# A minibinder on the strand edge of nicotinamide-nucleotide amidase

The binder covers an exposed β-strand and the neighbouring C-terminal helix of its target, nicotinamide-nucleotide amidase from Bacteroidota. It is a 64-residue miniprotein that lays its fourth strand alongside the target's strand and rests its helix against the target's helix. All structures and binding changes here come from computation, and none has been measured at the bench.

Target sequence: MPSILVTKSSKHLVANRLTIAFAESATAGRAAAEYSMVEDSGKLLKGGLVCYDACLKETILGVPTEMIKKYTPESAEVTKELAHRLKSLIDADVQVAITGLTSSGGSETLQKPVGTMFIHLVTKDKSIGIKEIFKGSPEEIVMQTIDQVAQLLLTYV

Starting binder, the initial lead: GARVVKVNDKNYVGLDENGKEIAKLQFASSEELFIDALSPAVTRKEREEVFKGALQIRREIAAQ

Backbone model:
Amino acid sequence: MPSILVTKSSKHLVANRLTIAFAESATAGRAAAEYSMVEDSGKLLKGGLVCYDACLKETILGVPTEMIKKYTPESAEVTKELAHRLKSLIDADVQVAITGLTSSGGSETLQKPVGTMFIHLVTKDKSIGIKEIFKGSPEEIVMQTIDQVAQLLLTYV
Amino acid sequence: GARVVKVNDKNYVGLDENGKEIAKLQFASSEELFIDALSPAVTRKEREEVFKGALQIRREIAAQ
Repeated sequence: MPSILVTKSSKHLVANRLTIAFAESATAGRAAAEYSMVEDSGKLLKGGLVCYDACLKETILGVPTEMIKKYTPESAEVTKELAHRLKSLIDADVQVAITGLTSSGGSETLQKPVGTMFIHLVTKDKSIGIKEIFKGSPEEIVMQTIDQVAQLLLTYV
Repeated sequence: GARVVKVNDKNYVGLDENGKEIAKLQFASSEELFIDALSPAVTRKEREEVFKGALQIRREIAAQ
């Protein structure tokens, strides 16, 4: 069942006749799935792209190769670019991109430890990014990230 | 609780109740914002307080 925040943010979007799309790396489609299970999801959810492998950010969404090399696939800069480019693929009112590190074996560093998640939200007149460092299992990190998306929607949309 | 304090024209910091920096916020405009939560110890309540502060700053910038 979707969380209270996901449910509340979905009702907000439906009430304002706003649609949403997701570009998901580390959450691997789970954000779109949670929003697919709310009441009236067909009125709000346009779809999404799971760009889990870094090359898909380049080949499908056109993120410049040098940007990914400079900032890594899990970064504020790449996540912002994903959100802005997603509009060309899926025409929704709200574009949300998510990258990050839910488990070890990736690009983690002292400054970007496991649990680091980047979210970027774009509307016609807003571009809002956030970096969070969550604790827990991979699923707990994913679910906290999705609740953070919901809170951004409620606060800024 | 946590509060948001101005550093310069476009930059703010989130501080916990002890004055420890827990977030950096950058406003390119009232319409473009980035929030960097610096510490894995940042609580849900602190995040919400930083978000409230950022919203208020956004409104103040938009009113200029």

## Leu55 to Met

Leu55, on the binder's helix, rests against target Thr155 and Tyr156. After the change to Met, predicted affinity is about the same, so the starting design remains the current lead. Methionine only grazes those residues, which suggests that a snug fit here is not critical.

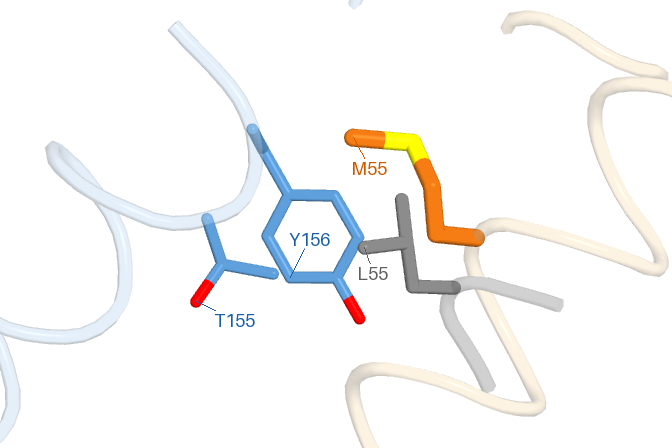
Leu55 to Met beside target Thr155 and Tyr156, with the old side chain gray, the new one orange and target residues blue. Only one of the repeated predictions is pictured each time, with dashes for its possible hydrogen bonds; the text goes by what most predictions agree on, which may be fewer bonds.

## Asp36 to Pro

Asp36, in the binder's pairing strand, lies against target Lys131 and forms a salt bridge with it. For proline, the predicted outcome is a large loss of affinity, and the binder cannot be placed reliably. Proline removes both the charge and a backbone NH, and its ring probably distorts the strand.

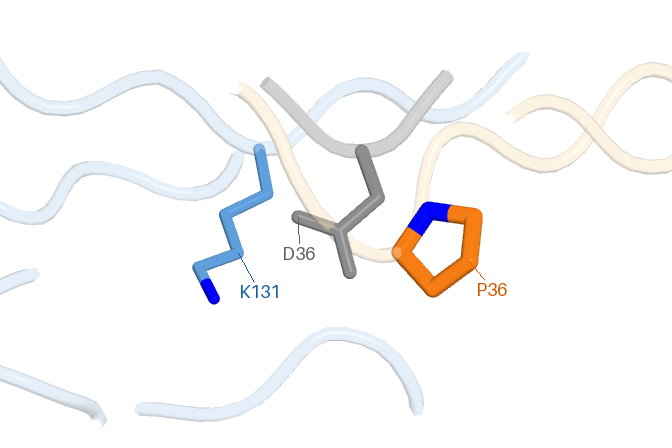
Asp36 to Pro, superposed on the lead's pose, with target Lys131.

## Pro40 to Gln

Pro40, in the loop after that strand, touches target Ile133 and Lys135. If you put glutamine here, predicted binding goes down. No dependable docked arrangement emerges, perhaps because a longer side chain fits this loop poorly.

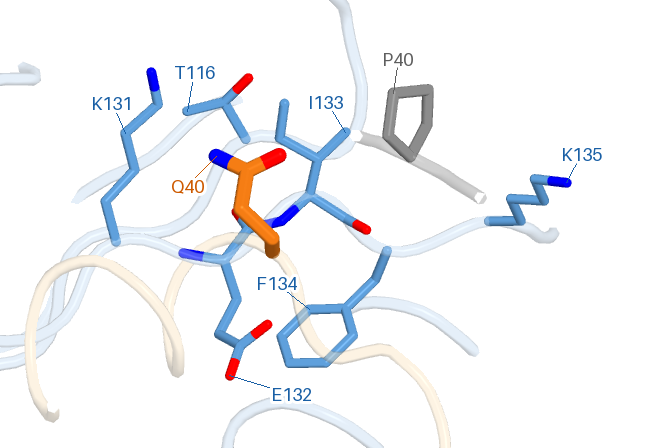
Pro40 to Gln, superposed on the lead's pose, with target Thr116 and Lys131 through Lys135.

## Asp36 to Glu

This substitution lengthens the binder's acidic partner for target Lys131 by one methylene. After Asp36 to Glu, computed affinity is higher, and the mutant becomes the current lead. Glutamate keeps the same packing and salt bridge, so the contacts alone do not explain the gain. Its extra reach may let the charges meet with less strain.

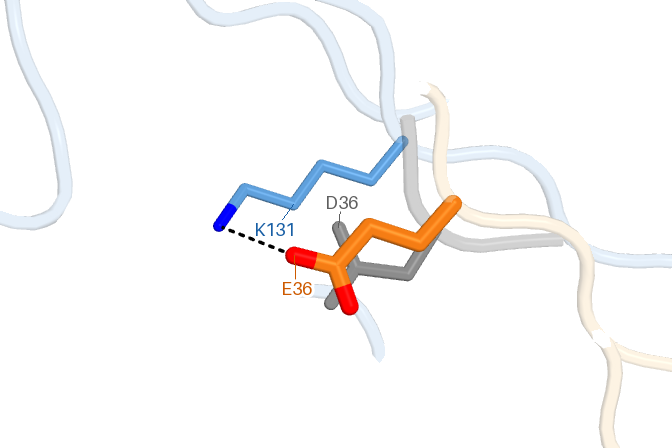
Asp36 to Glu beside target Lys131.

## Pro40 to Trp

The loop proline next to target Ile133 and Lys135 now becomes tryptophan. The predicted outcome is a loss of affinity relative to the Glu36 lead. The binder docks differently, and Trp40 finds no lasting contact with the target. The indole may be too bulky for the original arrangement.

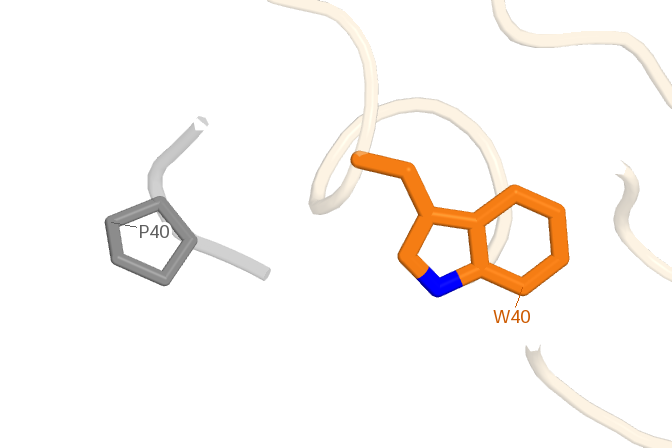
Pro40 to Trp, with the lead superposed on the mutant's pose and no target residue near enough to draw.

## Ile35 to Asp

Binder Ile35 makes backbone hydrogen bonds with target Gly129 and Lys131, while its side chain sits against Ile130. If you make it aspartate, modelled binding drops sharply and the binder's placement becomes uncertain. A charge in this hydrophobic spot is probably costly to strip of water, and aspartate is also a much poorer strand former than isoleucine.

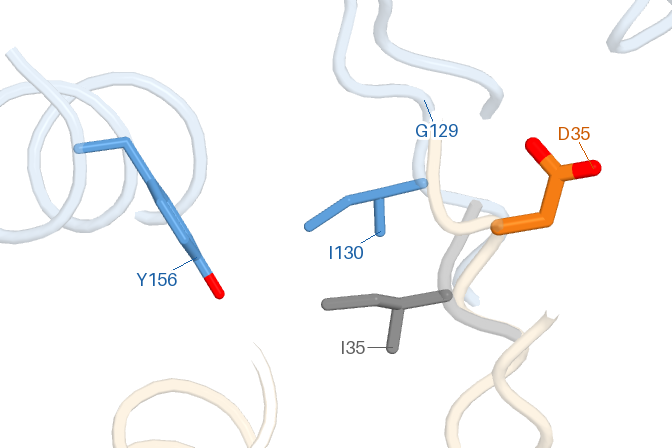
Ile35 to Asp, superposed on the lead's pose, with target Gly129, Ile130 and Tyr156.

## Glu32 to Ile

Glu32, at the start of the binder's pairing strand, forms a salt bridge with Lys80 on a target helix. After the change to Ile, predicted affinity is far lower, with no well-defined complex. Isoleucine generally suits strands, so the lost charge pair is the likelier cause.

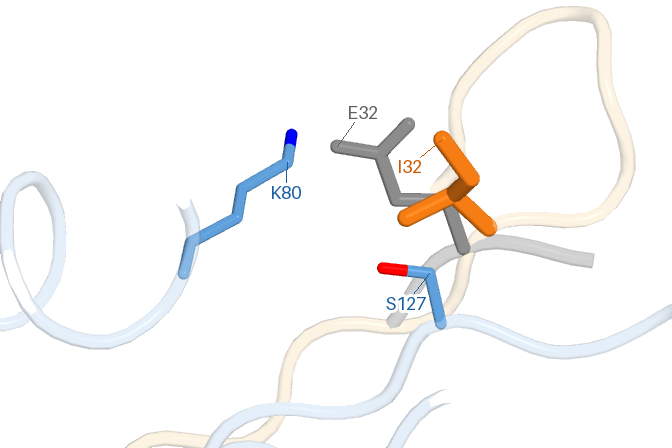
Glu32 to Ile with target Lys80 and Ser127.

## Ala54 to Gln

Ala54, on the binder's helix, just brushes target Tyr156. For glutamine, the computed result is a large loss of affinity, and the docking is unreliable. So light a contact does not explain the drop. Alanine may occupy a tight space where a longer side chain would push the helix out of position.

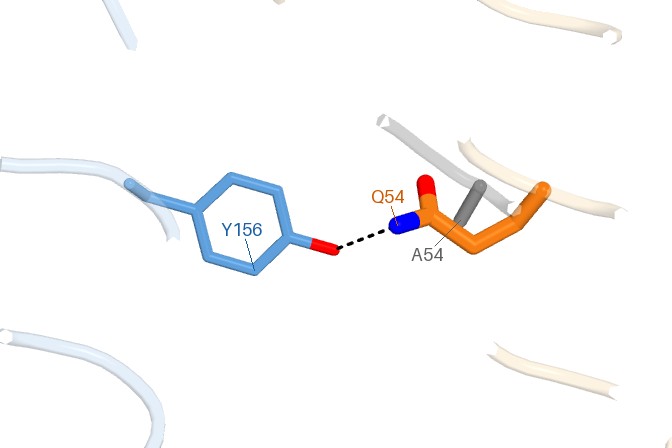
Ala54 to Gln beside target Tyr156.

## Ala37 to Val

Ala37, toward the far end of the binder's pairing strand, shares a backbone hydrogen bond with target Lys131 and touches Glu132. If you make it valine, predicted binding goes up substantially, and Val37 joins Glu36 in the current lead.

Valine keeps both contacts and also reaches target Ile130. Further away, binder Arg58 gains a hydrogen bond to the backbone of target Asp125. The β-branched side chain probably helps by steadying the strand and covering more hydrophobic surface.

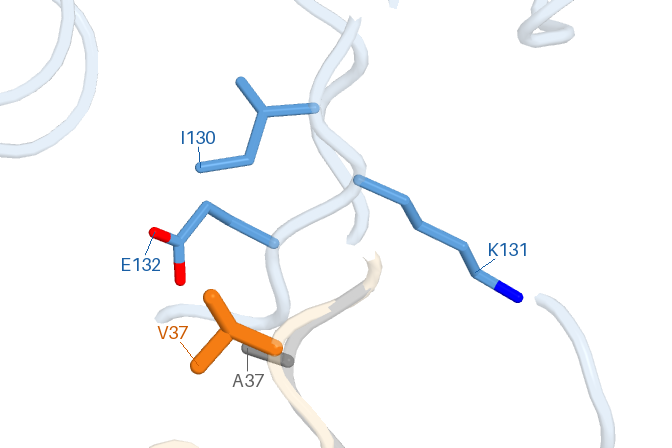
Ala37 to Val with target Ile130, Lys131 and Glu132.

## Pro40 to Ser

In the current lead, Pro40 touches target Ile133, Phe134 and Lys135. After the change to Ser, expected affinity is about the same, and proline stays. Serine keeps the contacts with Phe134 and Lys135 but lets go of Ile133. Small size may matter more than the ring, although glutamine and tryptophan are tested in earlier leads.

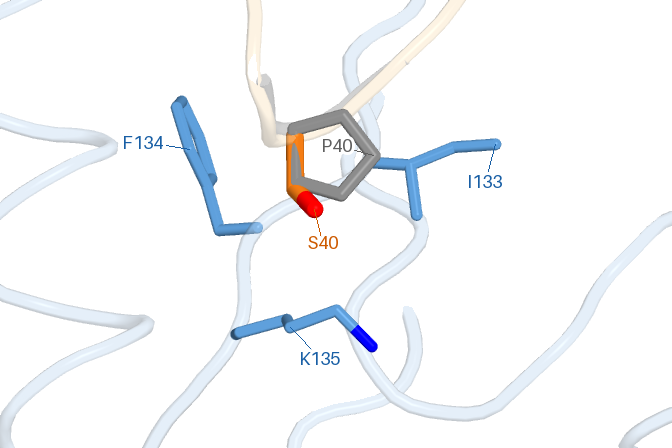
Pro40 to Ser with target Ile133, Phe134 and Lys135.

## Glu31 to Asn

Binder Glu31, in the loop entering the pairing strand, touches target Asp125 and hydrogen bonds with Ser127, backbone to backbone. For asparagine, the prediction is essentially no change in affinity, and the lead stands. Both contacts survive, though binder Arg58 loses its bond to the Asp125 backbone. Position 31 seems to work mainly through its main chain.

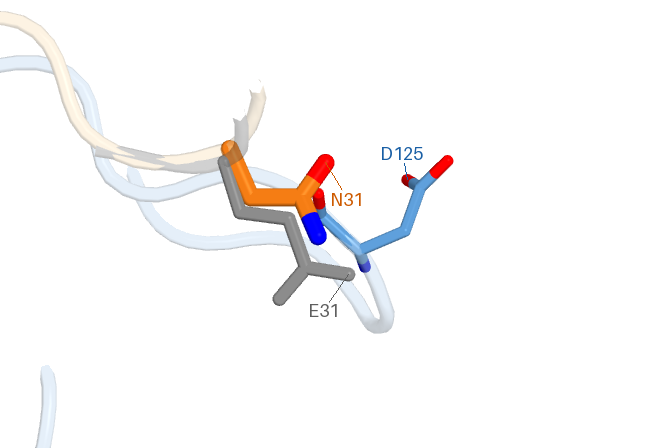
Glu31 to Asn beside target Asp125.

## Arg47 to Lys

Arg47, on the binder's helix, makes a salt bridge with target Glu132 and a hydrogen bond to Gln148. If you swap in lysine, modelled binding goes up, and this mutant becomes the current lead. Lysine preserves both interactions and also packs against Glu132, while binder Pro40 loses touch with target Ile133. The slimmer cation may fit more comfortably between the target's strand and helix.

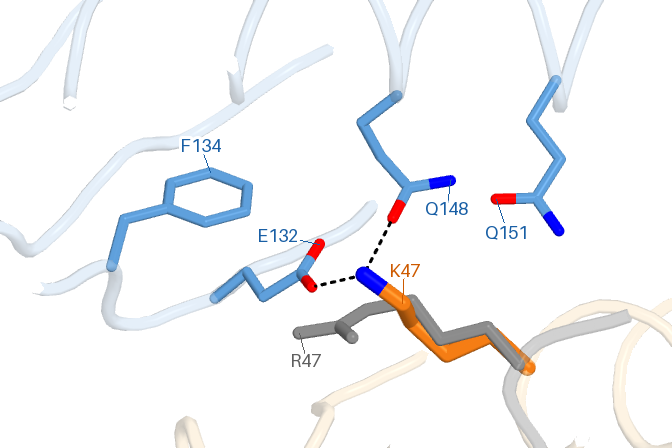
Arg47 to Lys with target Glu132, Phe134, Gln148 and Gln151.

## Ile57 to Val

Ile57 lies on the binder's helix without any persistent target contact. After it is trimmed to valine, predicted affinity is about the same, and the substitution is not kept. Valine does not engage the target either, which probably explains the indifference.

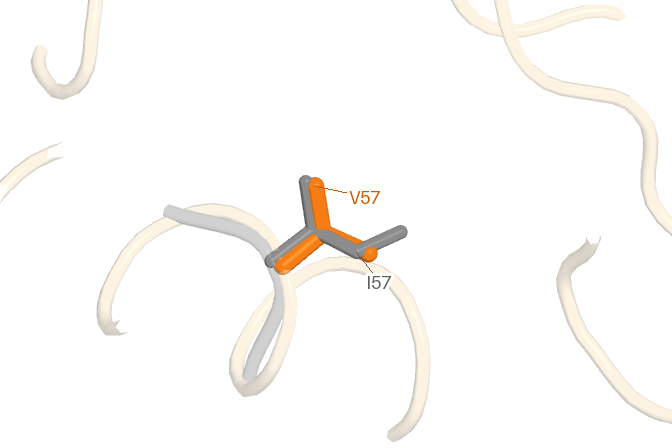
Ile57 to Val, with no target residue close enough to show.

## Lys52 to Arg

Lys52, also on the binder's helix, makes glancing contact with target Thr155. For arginine, the computed outcome is no real change in affinity, so lysine stays. The charge is conserved and the contact remains marginal, as one might expect at the rim of an interface.

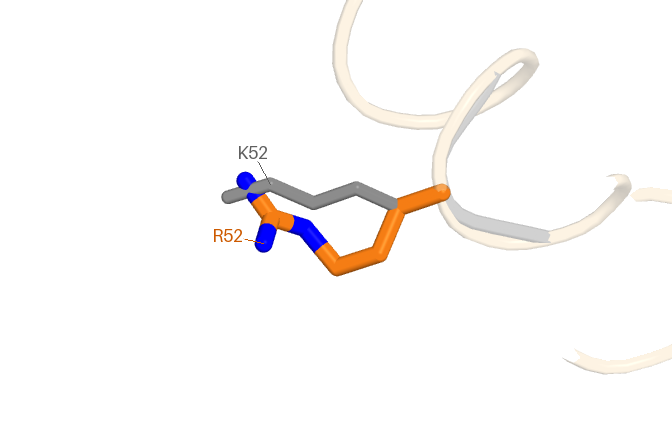
Lys52 to Arg, with no target residue within drawing range.

## Gln26 to His

Gln26 sits on the binder's third strand and has no regular partner on the target. If you make it histidine, predicted binding more or less stays put, and the lead is unchanged. Histidine finds no partner either, so the position appears to lie outside the interface.

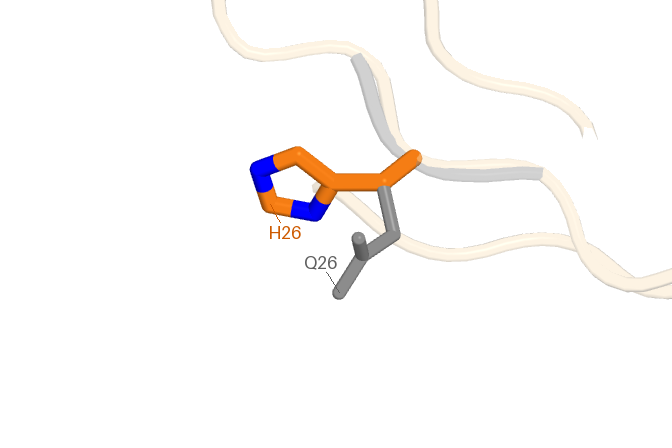
Gln26 to His, with no target residue near enough to appear.

## Ala41 to Thr

Ala41 follows Pro40 in the binder's loop but makes no sustained target contact. After the change to Thr, modelled affinity is much the same, and alanine is retained. Threonine adds no stable contact, and the loop apparently has room for it.

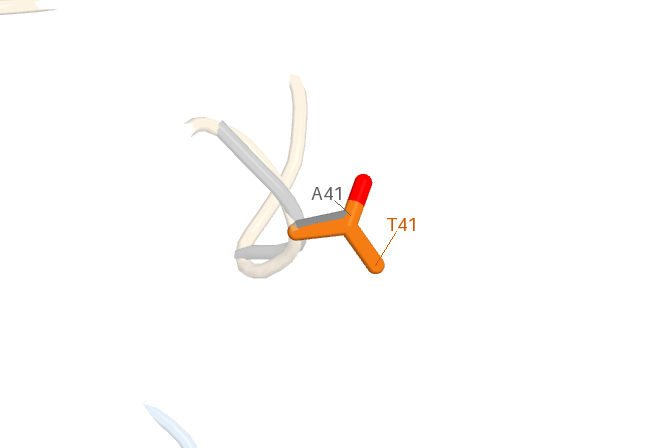
Ala41 to Thr, with no target residue close enough to draw.

## Phe51 to Tyr

Phe51, on the binder's helix, nestles among target Ile130, Gln148, Gln151, Leu152, Thr155 and Tyr156, with a backbone hydrogen bond to the last. For tyrosine, the predicted outcome is a loss of affinity, so phenylalanine stays.

Tyr51 gains a hydrogen bond to target Gln148 but no longer touches Thr155. Binder Val37 also comes away from target Ile130, and binder Arg44 loses its salt bridge with target Asp147. Accommodating the hydroxyl probably shifts the binder enough to cost more than the new bond returns.

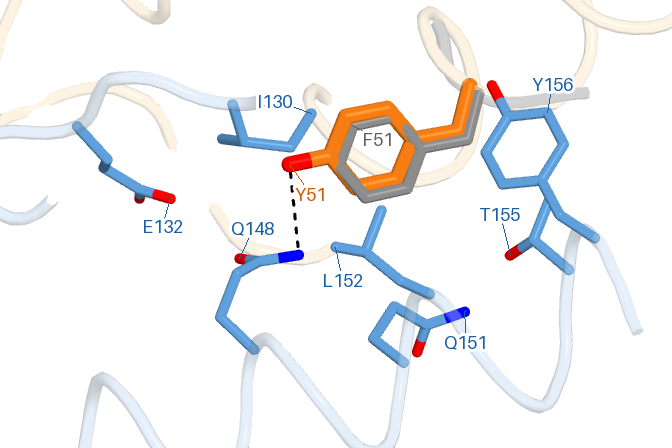
Phe51 to Tyr with target Ile130, Glu132, Gln148, Gln151, Leu152, Thr155 and Tyr156.

## Asp36 to Glu, Ala37 to Val and Arg47 to Lys together

The best design in the series carries these three substitutions. It is predicted to bind far better than the starting binder, and its interface is modelled with confidence.

Final sequence: GARVVKVNDKNYVGLDENGKEIAKLQFASSEELFIEVLSPAVTRKEKEEVFKGALQIRREIAAQ

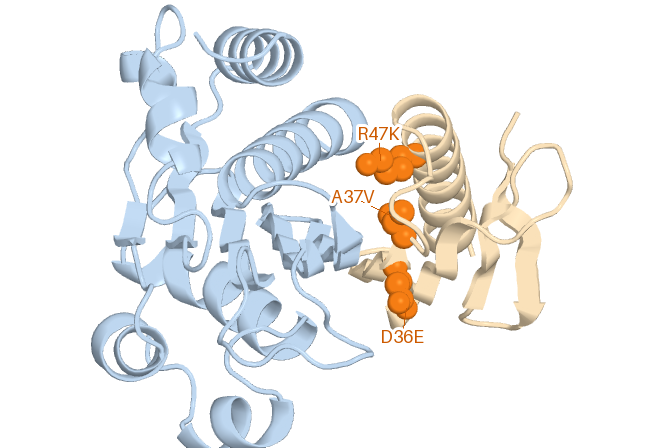
The whole final complex, with the target pale blue, the binder pale orange and the side chains that differ from the start as orange spheres.

## What this target wants from a binder

The predictions favor a regular strand, with binder residues 31, 33, 35 and 37 pairing with the backbone of target Ser127, Gly129 and Lys131. Hydrophobic, β-branched side chains at 35 and 37 cover target Ile130, while glutamates at 32 and 36 meet target Lys80 and Lys131.

On the binder's helix, they favor phenylalanine over tyrosine at 51, against the patch around target Ile130 and Leu152, and lysine over arginine at 47, facing target Glu132 and Gln148. Binder Phe34, Arg44 and Arg58 also contact the target, but no mutant tests them.

Modest substitutions at binder positions 26, 31, 41, 52, 55 and 57 make little predicted difference. The changes to avoid, on these predictions, are proline in the pairing strand, an acid at 35, loss of the acid at 32, and larger side chains at 40 or 54.